User: The target is a bacterial ferric uptake regulator of the Fur family.

Target sequence: MENNEIEKKLESKNVKPTAMRTLVYKTLAESGKALSLADLEQRFEKVERSTIFRALKTFEENFIVHPVVDGSGSVKYAVCDDDCTCNIHDLHVHFYCTRCGRTRCMKELPIPNIKLPEGYTYDNAQFIINGVCPRCD

Starting binder: MSLIEEFRRRVREAKNKRGLSALMEEFDKWFDARDRQASSDEDREDNRQLRRIFLEILEEVLASN

Co-folded model of the target and the binder:
């Protein structure tokens, strides 16, 4: 994904495309998987952890990424689709491989529409499948 | 030394000394100032292209691990 496309994406979500934000977004978008703060810290090993975390928080607050808590116990971050607002309509499956620790977003898998009982208010949801991916099988 | 060569030198130095966050902030501010001082749309586009070159340099230096 080219840097001018990234800048346009960030601006469309009202996020100024600073150098750090552009690099973090590019890394997430090109990985094709959910990444933890530790994963990003390893990629940017000479950049302070707090600097990377602030970029992730800005992205989360502006619906550019969403958190994923998988079988590893770590919080990981995945980019949202262009049309995604990370709400109940955008719920999708994340697959965690217990062998390699990768988390893949499987947006192609259907999830039934779920209605909460009266009096319950929606906040957020996740759909996690734990298993072994084809690479590890 | 050209501006591009100076960017490369500063990025490598900052990587070695754990100063990359500070350098990126400095260059973001510098590009903001150039945009404010630009007198034409051509100047603004030239600034955007230069900023993209800086980002490419950052990526190259980070990938060289």
């Amino acid at each position: 994904m080219e840097n001018n496309e990234i800048e346009k994406k960030l601006e469309s979500k009202n996020v100024k495309p600073t150098a750090m934000r552009t690099l973090v977004y590019k890394t997430l978008a090109e990985s094709g998987k959910a990444l933890s703060l530790a994963d990003l810290e390893q990629r940017f090993e000479k950049v302070e952890r707090s600097t990377i975390f602030r970029a992730l928080k800005t992205f989360e607050e502006n619906f550019i990424v969403h958190p994923v808590v998988d079988g590893s116990g770590s919080v990981k971050y995945a980019v949202c689709d262009d049309d995604c607002t990370c709400n109940i309509h955008d719920l999708h499956v994340h697959f965690y491989c217990t062998r390699c620790g990768r988390t893949r977003c499987m947006k192609e898998l259907p999830i039934p529409n779920i209605k909460l009982p009266e009096g319950y208010t929606y906040d957020n949801a996740q759909f996690i499948i734990n298993g072994v991916c084809p690479r590890c099988d | 030394m050209s501006l591009i060569e100076e960017f490369r030198r500063r990025v490598r130095e900052a990587k070695n000394k754990r100063g990359l966050s500070a350098l990126m902030e400095e260059f973001d501010k510098w590009f903001d100032a150039r945009d404010r001082q630009a007198s034409s749309d051509e100047d603004r586009e030239d600034n955007r292209q230069l900023r993209r070159i800086f980002l490419e340099i950052l990526e190259e230096v980070l990938a060289s691990n």

Reply: Every structure and outcome here is a computed prediction, not a measurement.

User: If we introduce D28I into the binder, should we expect improvement?

Reply: No, expect a decline. In helix 2, D28 rests against target T18 and hydrogen-bonds to the target's A19 backbone. Isoleucine cannot make that bond, which may explain why the variant cannot be placed reliably.

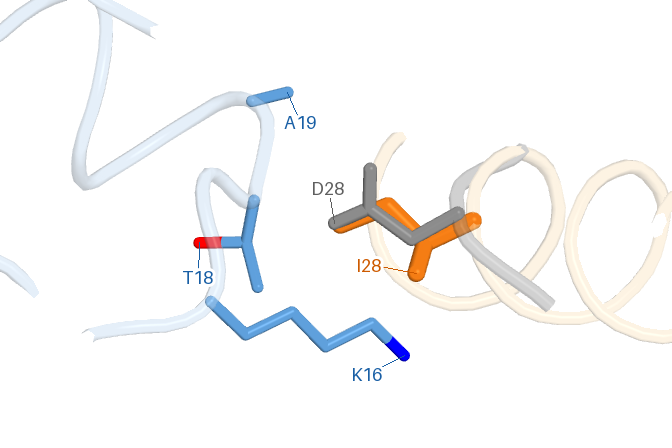
D28I overlaid on the earlier pose near target K16, T18 and A19, with the old side chain gray, the new one orange and target residues blue. Throughout, dashed lines are the polar contacts of just the one model drawn; the text follows the consensus of the predictions, so the two can differ.

User: Briefly: E59V and binding?

Reply: It is predicted to impair it. E59, in helix 3, touches target L23 and forms a salt bridge with target K26. Valine is shorter and uncharged, and no dependable pose emerges.

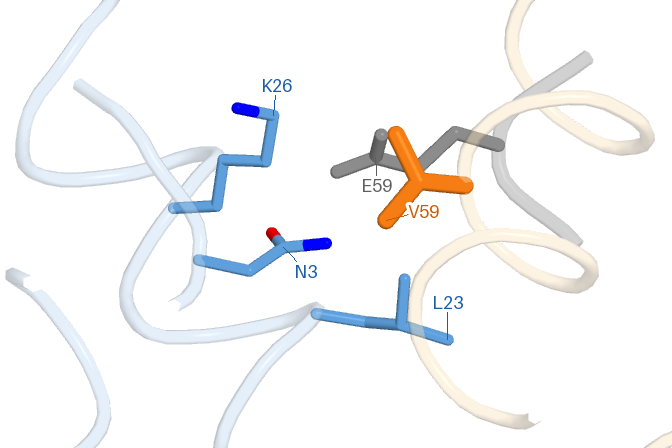
E59V near target N3, L23 and K26.

User: Would M24D disrupt binding?

Reply: Yes, in the prediction. M24, in helix 2, lies against target A19 and M20. Aspartate probably brings an unwelcome charge to this nonpolar patch, and the placement becomes uncertain.

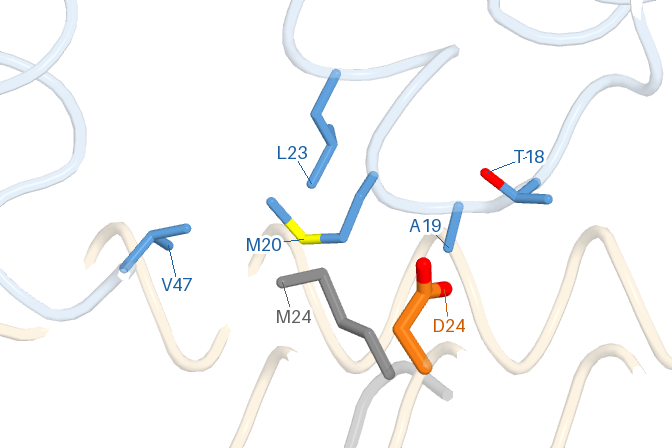
M24D near target T18, A19, M20, L23 and V47.

User: Does the E42A variant bind less or more avidly than the baseline?

Reply: More avidly, by prediction, so it becomes the baseline. Neither residue at this helix 3 position keeps a lasting contact with the target, so contacts don't explain the gain.

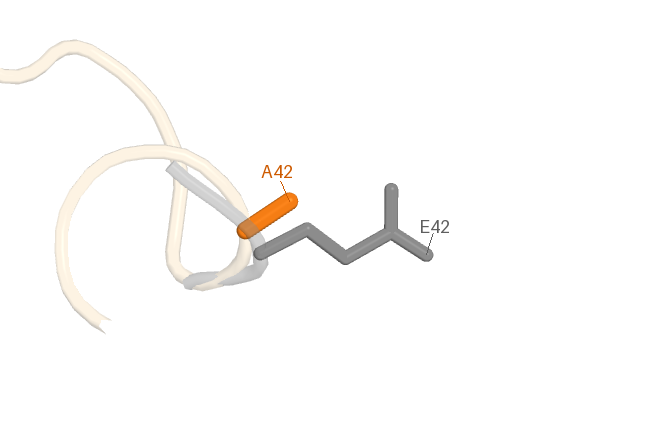
E42A, with no target residue close enough to draw.

User: Does binding get worse or better with E25M/R51N?

Reply: Much worse, most likely, with no reliable pose. E25 in helix 2 only grazes target R54, while R51 in helix 3 forms a salt bridge with target E7 and a hydrogen bond to the target's P17 backbone. Asparagine lacks arginine's charge and reach, but either mutation could be responsible.

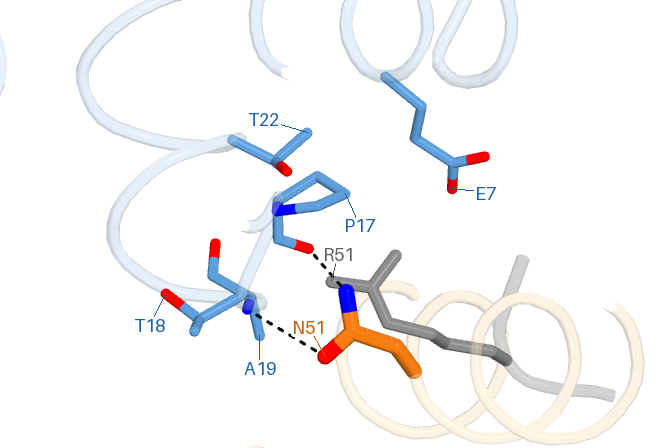
R51N near target E7, P17, T18, A19 and T22.

User: Should we expect R52K/E59H to improve the binder?

Reply: No, expect a decline. R52, in helix 3, touches target N4 and pairs with target E7, whereas lysine merely brushes target N3. H59 still contacts target L23 and K26 but forms no salt bridge. Binder M24 gains a contact with L23, yet two charge pairs are gone, and either loss may matter.

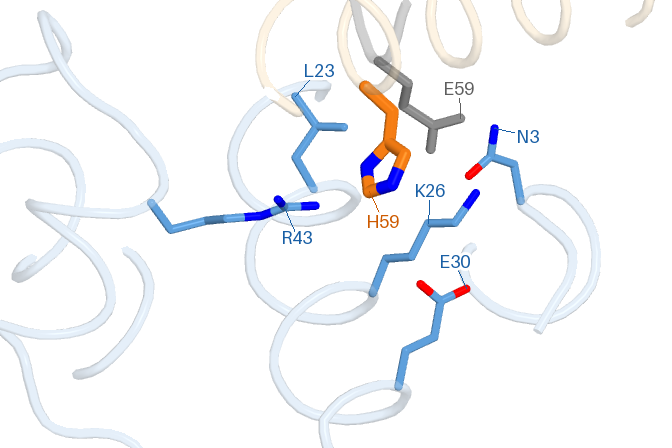
E59H near target N3, L23, K26, E30 and R43.

User: What does R51L do to binding?

Reply: It has no real predicted effect, so the baseline stays. Leucine trades arginine's polar bonds for packing against target P17 and A19. Binder S21 gains contacts with target E48, and binder D35 pairs with target K16, while helix 3 loses some contact with target N3 and L23. These changes seem to cancel, so arginine looks replaceable here.

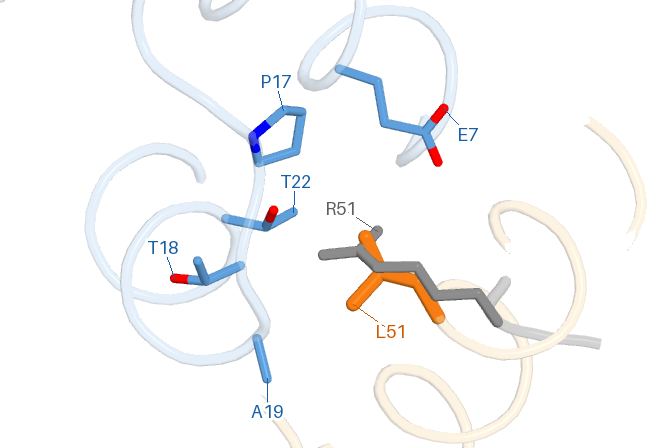
R51L near target E7, P17, T18, A19 and T22.

User: Would R18M/L62N disrupt binding?

Reply: Yes, severe disruption is predicted, with no trustworthy pose. Replacing R18 in helix 2 removes a like charge near target K46, but L62 in helix 3 sits against target F44, a poor partner for polar asparagine. That mismatch is a plausible cause, though neither mutation is tested alone.

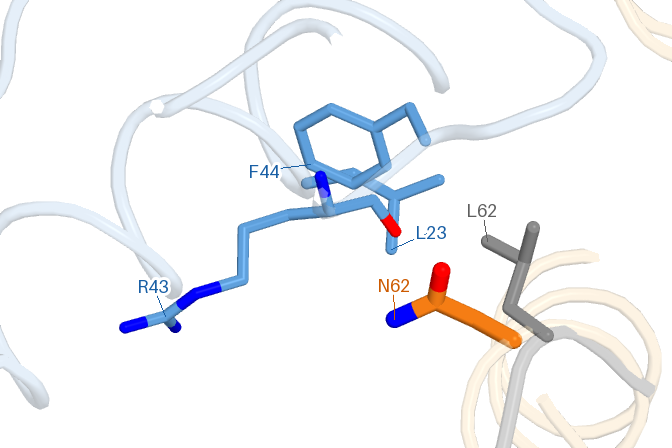
L62N near target L23, R43 and F44.

User: Does S21Y bind less or more avidly than the baseline?

Reply: About equally, by prediction, and it is not kept. In helix 2, tyrosine retains serine's contact with target T51 but loses the hydrogen bond. Binder K17 settles against target K46, V47 and E48, perhaps compensating, while binder L20 and L58 lose touch with target V47 and L23, respectively.

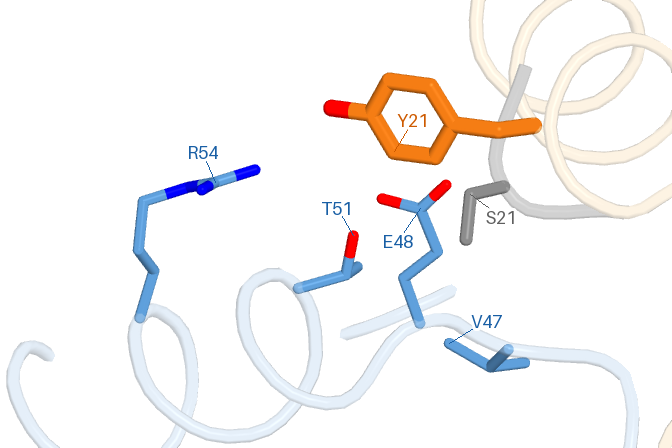
S21Y near target V47, E48, T51 and R54.

User: Is binding worse or better with L55M/L62E?

Reply: Far worse, most likely, and the pose is uncertain. L55, in helix 3, fits against target N3, A19 and T22. Methionine may be too long there, or glutamate may sit badly beside target F44, and the effects can't be separated.

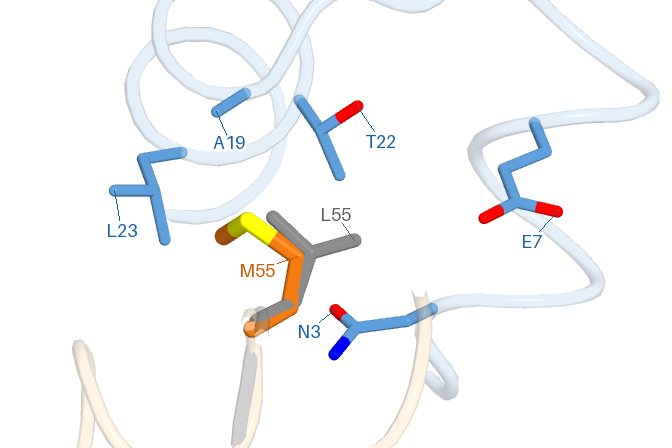
L55M overlaid on the earlier pose near target N3, E7, A19, T22 and L23.

User: If we introduce E59I, should we expect improvement?

Reply: No, expect a decline. Isoleucine keeps the packing against target L23 and K26 but cannot form the salt bridge. Valine and histidine lack the negative charge too, suggesting that it matters here.

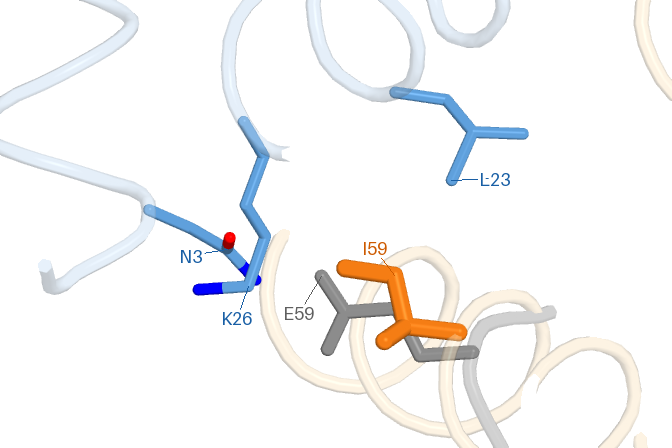
E59I near target N3, L23 and K26.

User: Briefly: L55T and binding?

Reply: It is predicted to improve it greatly, making this the baseline. Threonine keeps leucine's contacts with target A19 and T22 and exchanges target N3 for L23. Helix 2 adjusts too: L20 moves from target V47 to K46, M24 moves from target A19 to V47, S21 packs against target E48, and D28 loses its bond to A19. The smaller side chain may let the helices seat better.

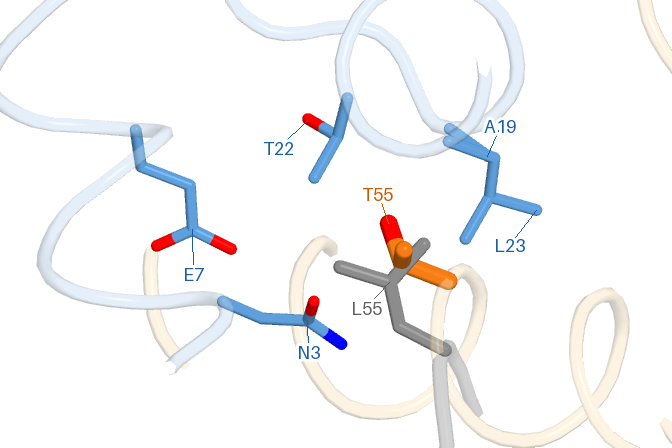
L55T near target N3, E7, A19, T22 and L23.

User: Would D35E/V61Y disrupt binding?

Reply: No, it enhances predicted binding, and both mutations join the baseline. E35, in helix 2, preserves the salt bridge with target K16. Y61, in helix 3, keeps a backbone hydrogen bond to target K46 and adds packing against it. Binder D32 also gains contact with K16 and binder S64 bonds to K46, while binder M24 leaves target V47. A like-charge contact between binder R51 and K16 disappears. Better engagement of both lysines may explain the gain, but neither mutation can take sole credit.

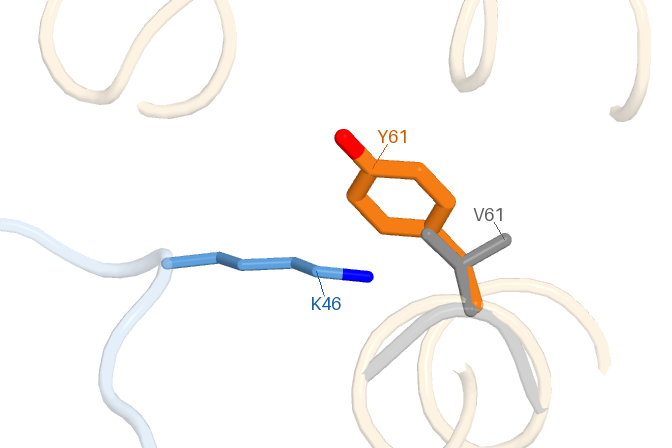
V61Y near target K46.

User: Does S21A/S64E bind less or more avidly than the baseline?

Reply: Far less avidly, by prediction, with no reliable placement. S21 hydrogen-bonds to target E48 and T51, and S64, in the binder's tail, bonds to target K46 through both backbone and side chain. The variant removes both hydroxyls, so either could matter.

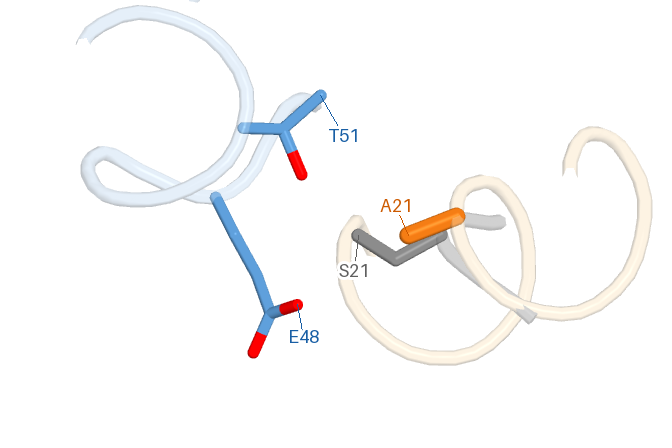
S21A overlaid on the earlier pose near target E48 and T51.

User: Does binding get worse or better with F27Y?

Reply: Much worse, most likely, and the binder adopts a different pose. Neither residue at this helix 2 position contacts the target consistently. The added hydroxyl might disturb the binder's own packing, but the contacts offer no explanation.

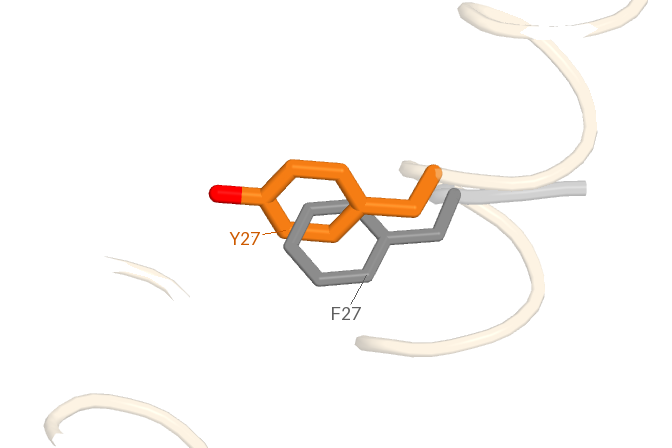
F27Y with the old binder overlaid on the new pose and no target residue close enough to draw.

User: Should we expect S64E alone to improve the binder?

Reply: No, expect no meaningful change, so the baseline stays. Glutamate keeps the backbone bond to target K46 and loses only the side-chain bond. This points to S21A, alone or in combination, as the cause of the pair's decline.

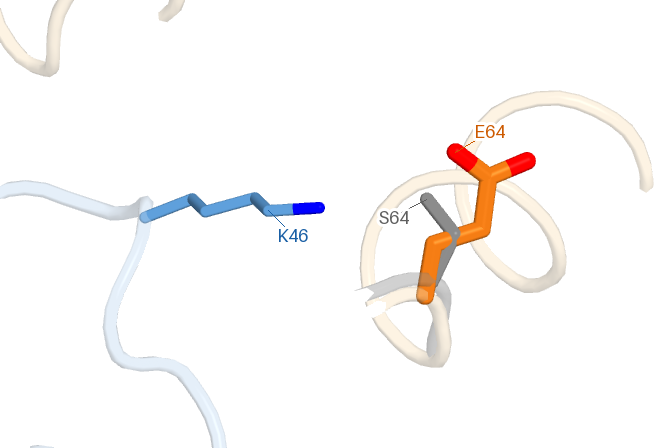
S64E near target K46.

User: Which design is best overall, and what does this target want?

Reply: The best carries D35E/E42A/L55T/V61Y and is predicted to bind far better than the start, with a confidently modelled interface.

Final binder: MSLIEEFRRRVREAKNKRGLSALMEEFDKWFDARERQASSDADREDNRQLRRIFTEILEEYLASN

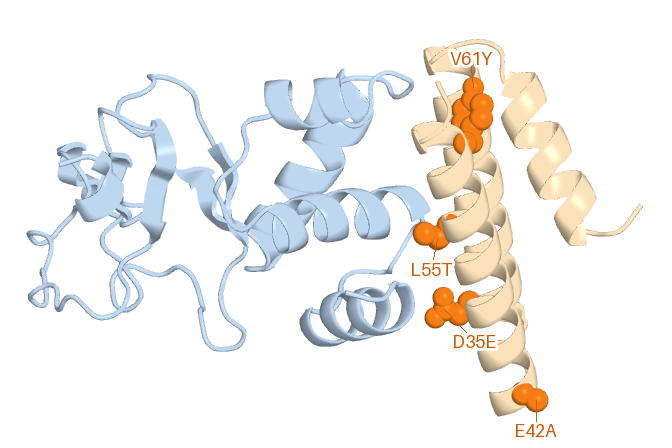
The final complex, with the target pale blue, the binder pale orange and side chains that differ from the start as orange spheres.

The predictions favor a snug, largely nonpolar center on binder helices 2 and 3: M24 against target M20, F54 against target A19, L58 against target L23, L62 against target F44, and a small threonine at 55 against target A19, T22 and L23.

Around it, they favor complementary charges: binder D32 and E35 for target K16, E59 for target K26, and R52 for target E7. Target K46 is met by binder Y61 and the backbone at 64. Binder position 21 takes serine or tyrosine near target T51, and 51 tolerates leucine, at least in the earlier baseline.

They disfavor a negative charge at binder position 24, isoleucine at 28 and losing the acid at 59. Alanine at 21 and polar residues at 62 are suspect, though seen only in pairs. Away from the interface, they favor alanine at 42 and keeping phenylalanine at 27.